# Editing a minibinder against a Capnocytophaga DUF4275 family protein

Target sequence: MAKKKRTWTSLRTEIAQLVVQLQISSEDFRPLGIDEWKVVETQIYKTFCKHQRGRYYWLWEDFSQEVVAFVPPHNPENYLTELIDAQEEIFFIFTESQNDKFWFYEGRITPVLSLIGELRHYDEFYFVSKKYEWLIAINHHDALIATGSKTEALKSIIS

Starting binder: MPDEDGFLVEITPLPDDNVFAVRVLDFESGEPSPFIVVAPSMSAAFDLIAERIKEVREERRRRR

Modelled complex:
């Protein structure tokens, strides 16, 4: 049975509620401020996308580099700890498909997996190196999509 | 193999033609899938991938 949310509840509000319910520390996962997320967004478009526009609601649609994807039988988020080092600080982008909104966060991957599991049915996720060396997405097809330096890592975990 | 119904996909942009080359690997066979197509967008590519995966899963269900 698909999990549904009321259309007037924002994704940012739902994330905040889930962070409390799942007891995710702000040391492990926290929102970016307004001056921070604009810089991150600009760098993502510059590094990974064909078009240098300020936003695109399906970033994976606009990737300019080679892409490797993996469509698992279920729970694509369970592969993220094999791709992303547990100690690495990264950017998270959570997308609200109905509102064309990107919400930017930073932190570590392992504590956030339960949050991703609660949201994955209707939301898309991006995980980005703070050095902009790689980007991993989970899109609305439940595909794990890698571009940049993690394309070979993704191939390796399923070989 | 970690997944019985998992599918690896390689997508290579062909910027001169403004299309994408899509190659789907079927790990059950141990060989590269013969499914190689050209798509005009990433969204179209994933639609074609989804159709192929549905076909393979239906075929596997009939065998099992």

All structures and binding outcomes here are computational predictions, and none was measured.

## The binder's first helix and first strand

Round 1 tried M42F, which was predicted to weaken binding. The binder's helical Met42 had rested against the target's Trp60, Glu61 and Val67, but the variant could not be placed reliably. A rigid ring may have fitted this setting less easily than a flexible chain, and the starting design stayed.

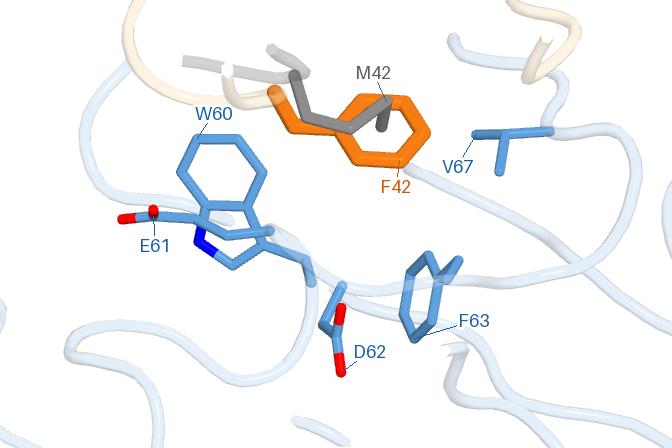
M42F beside target Trp60, Glu61 and Val67, with the old side chain gray, the new one orange and target residues blue. In every panel, a dashed line is a polar contact in that particular model; the text follows the consensus of the predictions, so the two can differ.

In round 2, D47E was predicted to be neutral. Further along the binder's helix, Asp47 had only grazed the target's His141. The longer glutamate lay against it without evident benefit and was not kept.

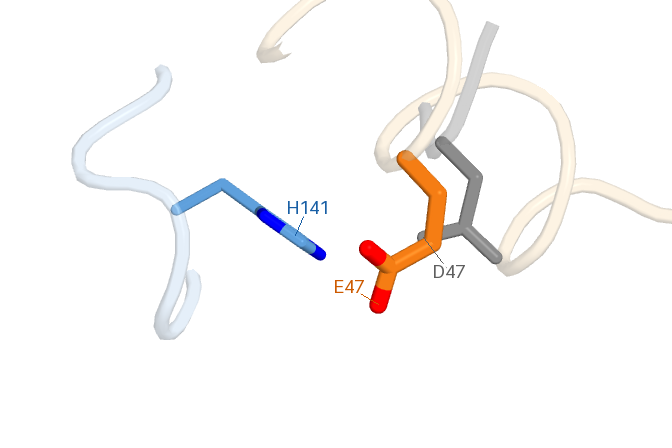
D47E beside target His141.

Round 3 introduced E10T, and predicted affinity rose sharply. Glu10, in the binder's first strand, had formed a salt bridge with the target's Lys155, whereas Thr10 leaned against the target's Glu66. Threonine's branched side chain favors strands, so it may have steadied the binder's backbone pairing with the target while removing a negative charge near Glu66. This became the best design so far.

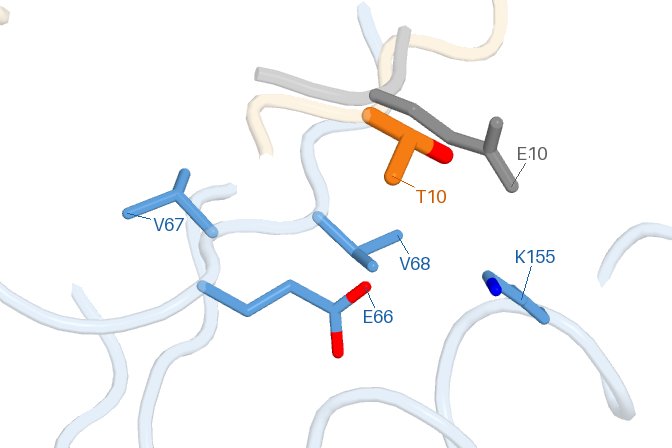
E10T with target Glu66, Val67, Val68 and Lys155.

E4L+T12I+M42F, in round 4, was predicted to be strongly deleterious and was dropped. The binder's loop residue Glu4 had hydrogen-bonded to target Tyr79, strand residue Thr12 had brushed Glu66, and Met42 had touched Glu61, Phe63 and Val67. Leucine could not supply that hydrogen bond, but with no dependable pose the cause remained open.

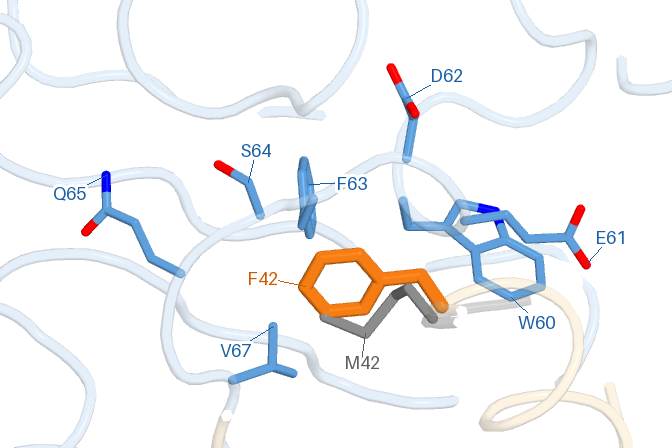
M42F near target Glu61, Phe63 and Val67, with the variant laid onto the earlier design's pose.

## The binder's loops and second strand

After F27L in round 5, the binder was less likely to bind, by the model. Its loop residue Phe27 had lain against the target's Ile158, while leucine met Phe70 instead. Exchanging one hydrophobic contact for another did not clearly explain the decline, and the edit was set aside.

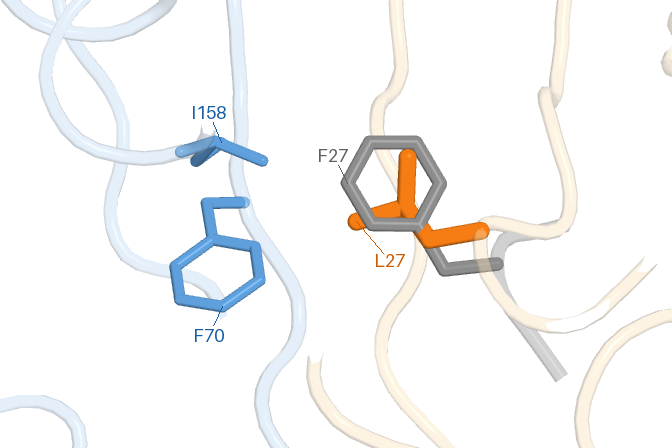
F27L with target Phe70 and Ile158.

Round 6 combined E4D+F20W+F27L+M42F and was predicted to strengthen binding. The pose shifted, and the binder's Leu27 now reached both Phe70 and Ile158 on the target, while Phe42 kept methionine's contacts with Glu61, Phe63 and Val67. Asp4 gave up the bond to target Tyr79, and Trp20, in the second strand, only skimmed Asp62.

F27L and M42F had each been predicted to be harmful alone, so their value apparently depended on the surrounding sequence and pose. No single edit could take the credit, and all four were carried forward.

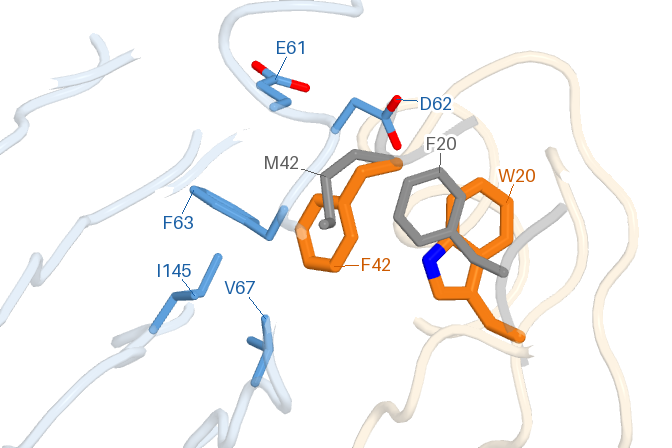
M42F and F20W near target Glu61, Asp62, Phe63 and Val67, with the old binder laid onto the new pose.

## The face of the binder's helix

With D16E+A50M+E51R in round 7, predicted affinity fell steeply. In the binder's helix, Met50 added target Val71 to alanine's contact with His141, while position 51 had no lasting contact either way. Loop residue 16 lost its faint touch on target Lys50, and the binder's Asp47 lost a hydrogen bond to His140. The set was discarded.

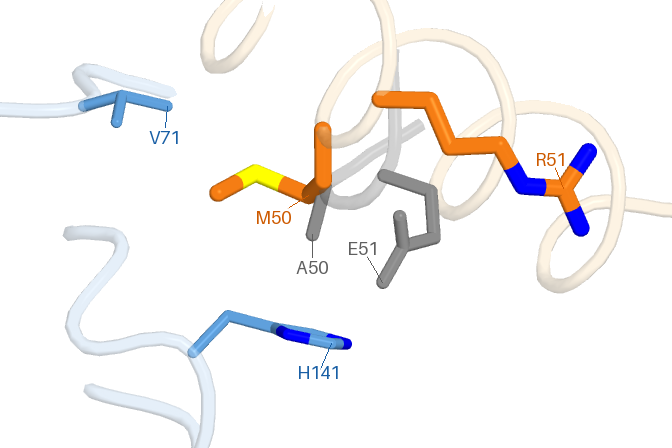
A50M and E51R, with target Val71 and His141.

Round 8 tested A50M alone, which was predicted to be harmless. The binder's Met50 again reached target Val71 and His141, and the bond from Asp47 to His140 again disappeared, perhaps cancelling the gain. This suggested that the previous loss involved D16E, E51R or the combination. The best design so far was unchanged.

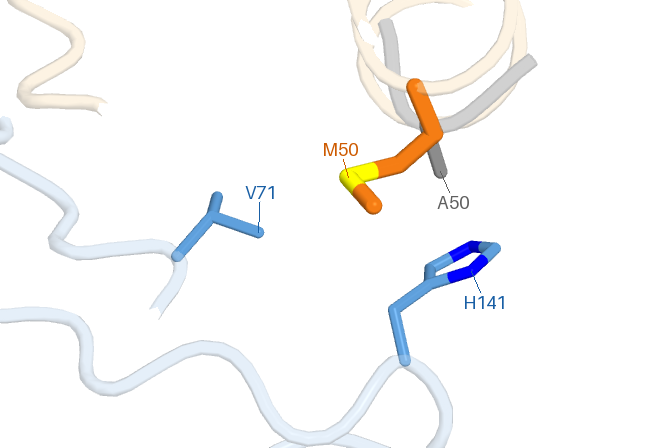
A50M with target Val71 and His141.

F46E, in round 9, was predicted to be harmful. The binder's Phe46 had covered a largely hydrophobic patch formed by the target's Ala69, His141, Ala143 and Ile145. Glutamate hydrogen-bonded to target Asn139 but abandoned the patch and approached the like-charged Glu124. The new bond probably could not repay those costs, so phenylalanine stayed.

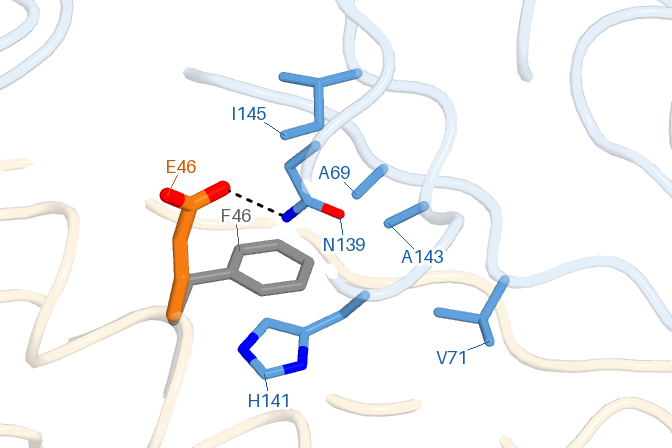
F46E among target Ala69, Asn139, His141, Ala143 and Ile145.

Round 10 brought V19K+S43L+A50M, and predicted affinity rose. The binder's Ser43 had offered only a hydrogen bond involving the backbone at target Glu61. Leu43 kept a backbone link there and also settled against Trp58 and Glu61. Met50 reached target Val71 and His141, while position 19, in the second strand, stayed off the interface.

Because A50M alone had been predicted to be neutral, leucine's added nonpolar contact was a plausible explanation, though it was never isolated. All three edits entered the best design so far.

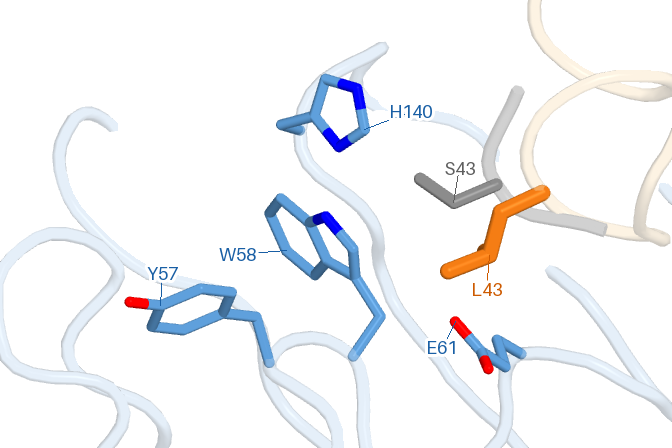
S43L with target Tyr57, Trp58, Glu61 and His140.

## The edges of the interface

In round 11, S33V was predicted to weaken binding and was not retained. Neither residue at this position in the binder's third strand made lasting contact with the target. The binder's Phe42 lost hydrogen bonds to target Glu61 and Asp62, but how the edit would cause that was unclear.

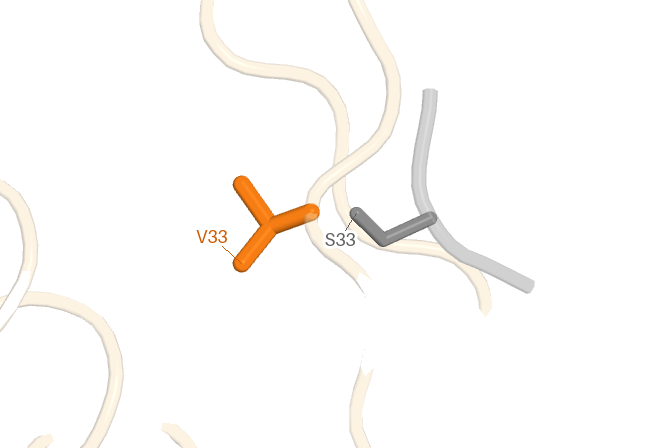
S33V, with no target residue close enough to draw.

M1D+D5L+D17L made the binder far less likely to bind, by the model, in round 12. Among these binder loop positions, residue 1 stayed clear of the target, residue 5 still brushed Phe70 and Pro73, and residue 17 drifted from Lys50. Elsewhere, the binder's Ile11 lost side-chain contact with target Val67, and Phe42 lost its backbone bond to Glu61. The damage may have been indirect, and the edits were dropped.

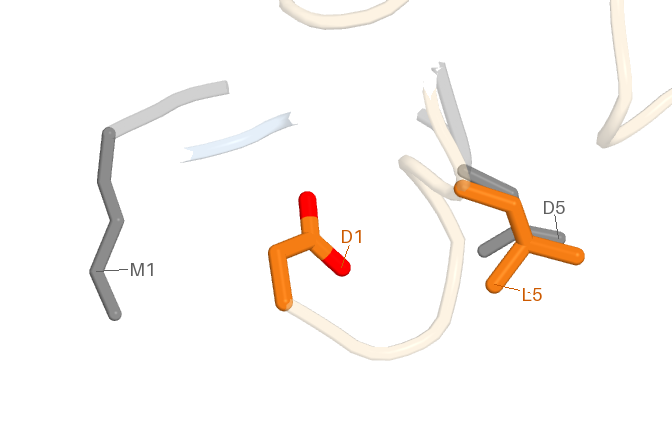
D5L and M1D, with no target residue close enough to draw.

Round 13 tried E31R+D47L+K54A, which was predicted to be deleterious. The binder's Asp47 had hydrogen-bonded to target His141, which leucine could not do and scarcely reached. Positions 31, in the third strand, and 54, in the helix, remained off the interface. Losing the polar contact may have contributed, although the binder's Ile11 and Phe42 also lost contacts. None of the edits was kept.

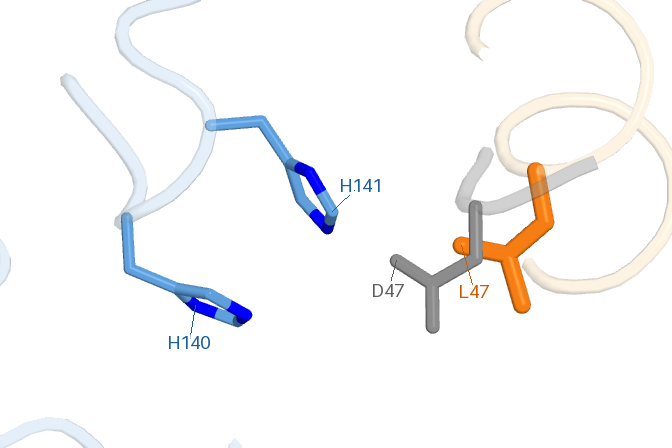
D47L beside target His140 and His141.

## The ends of the helix, the paired strand and nearby loops

For G6H+S41I+F42H+R57T in round 14, predicted affinity dropped greatly, and no trustworthy pose emerged. The binder's loop residues Gly6 and Ser41 had lain close to the target, possibly leaving little room for larger side chains. Phe42 had nestled against target Phe63 and Val67, and Arg57 had hydrogen-bonded to the backbone of Pro72. A more polar ring and a short threonine might have served those sites poorly, and the set was rejected.

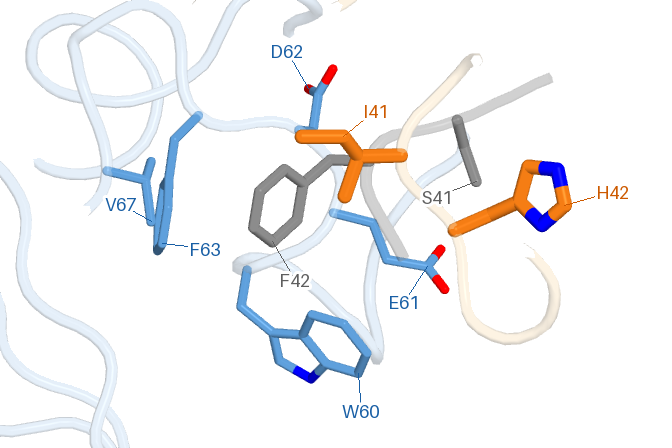
F42H and S41I near target Glu61, Asp62, Phe63 and Val67.

Round 15, with F7L+I11E+F42Y+R57M, was predicted to be very harmful and also gave no reliable pose. The binder's Phe7 and Ile11 had paired through their backbones with target Val71 and Val67. Glu11 would put a charge beside hydrophobic Val67, Tyr42 would add a hydroxyl nearby, and Met57 could not replace arginine's bond to Pro72. Any of these might have mattered, and all four edits were left behind.

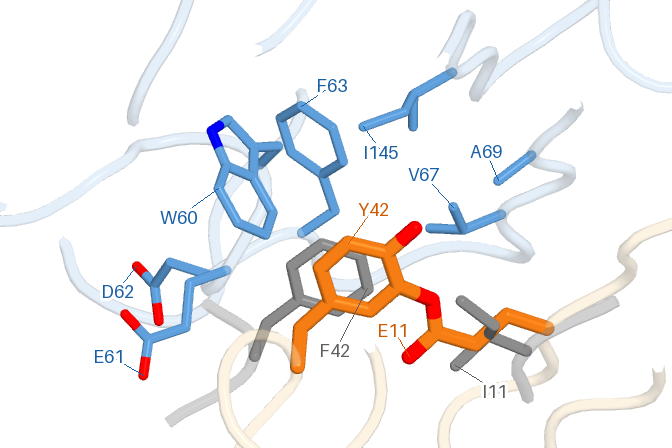
F42Y and I11E near target Phe63, Val67, Ala69 and Ile145.

S29T, in round 16, left predicted affinity about the same. This binder loop position had no persistent target contact with either small polar residue, so serine stayed.

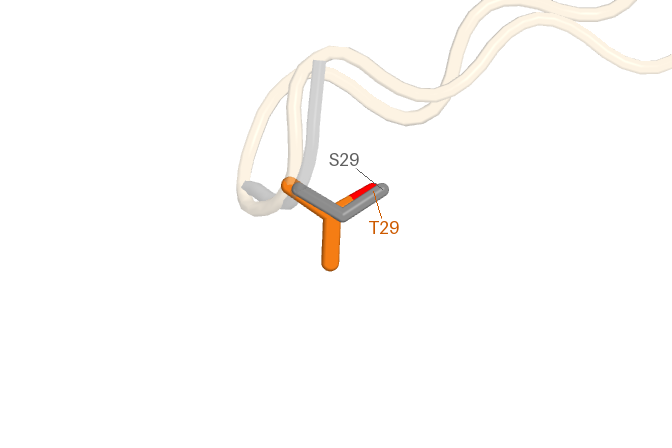
S29T, with no target residue close enough to draw.

In round 17, D4F+I11L+D17Y+F42V was predicted to weaken binding greatly. The binder's Leu11 preserved isoleucine's contacts with target Val67, while Phe4 and Tyr17 lost the faint contacts of the loop aspartates. Val42 touched target Trp60 and Glu61 but gave up Phe63, Val67 and the hydrogen bonds to Glu61 and Asp62. Valine may have been too small for the site, though it was not tested alone. The variant was discarded.

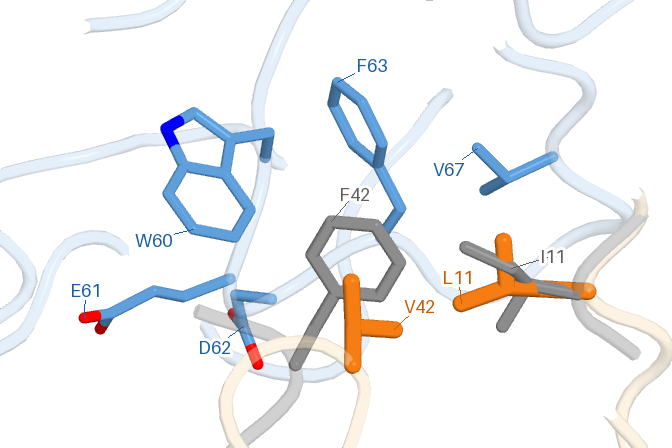
F42V and I11L near target Trp60, Glu61, Phe63 and Val67.

Round 18 tested F7L+I11M+F42Y, which was predicted to be strongly deleterious. The binder's Leu7 and Met11 maintained the backbone pairing, and Leu7 added contact with target Val71, but Met11 lost side-chain contact with Val67. Tyr42 still met target Phe63 and Val67 but lost the bond to Asp62, and the binder's Phe46 slipped off Ile145. Small packing changes may have added up, and the edits were not adopted.

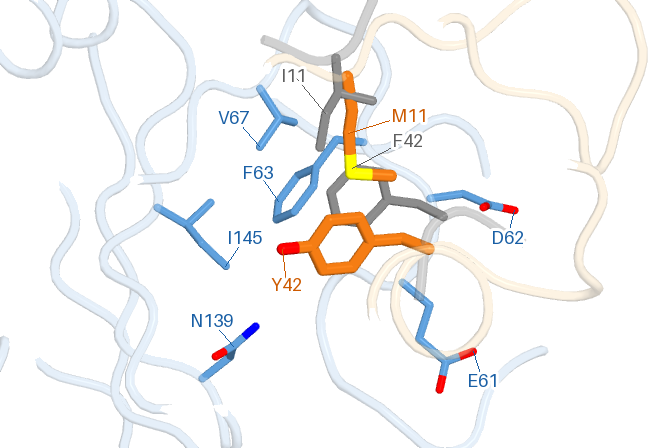
F42Y and I11M near target Asp62, Phe63, Val67 and Ile145.

## The whole interface

The best design overall came from round 10 and carried E4D+E10T+V19K+F20W+F27L+M42F+S43L+A50M. It was predicted to bind far more strongly than the starting binder, with a confidently modelled interface.

Final binder: MPDDDGFLVTITPLPDDNKWAVRVLDLESGEPSPFIVVAPSFLAAFDLIMERIKEVREERRRRR

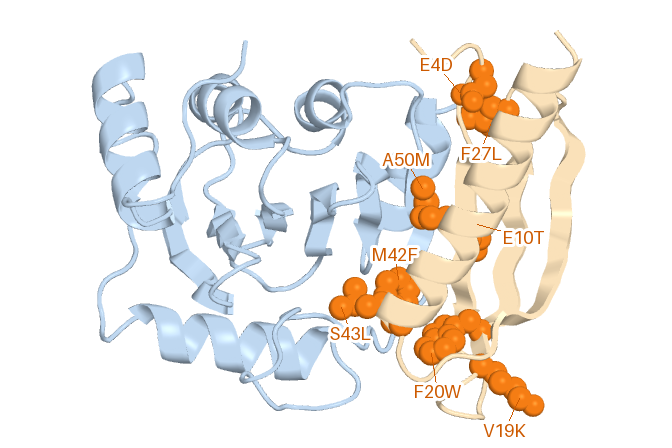
The final complex, with the target pale blue, the binder pale orange and side chains that differ from the start as orange spheres.

The predictions favor a binder strand whose residues 7, 9 and 11 pair through the backbone with target Val71, Ala69 and Val67. They favor threonine over glutamate at binder position 10, the only edit predicted to help on its own, and keeping hydrophobic Ile11 against Val67.

Along the binder's helix, they favor Phe46 over the target's Ala69, Ala143 and Ile145 patch. With less certainty, they support nonpolar Leu43 against Trp58, polar Asp47 by His141 and Arg57 reaching the backbone of Pro72. Position 50 accepted either alanine or methionine. Binder Phe42, against target Phe63 and Val67, and Leu27, against Phe70 and Ile158, were favored only as part of a combination.

The predictions disfavor a negative charge at binder position 46, and every combination that replaced Phe42 with histidine, tyrosine or valine fared poorly. They also caution against treating peripheral positions as free to change, since edits with little or no target contact sometimes lowered predicted affinity.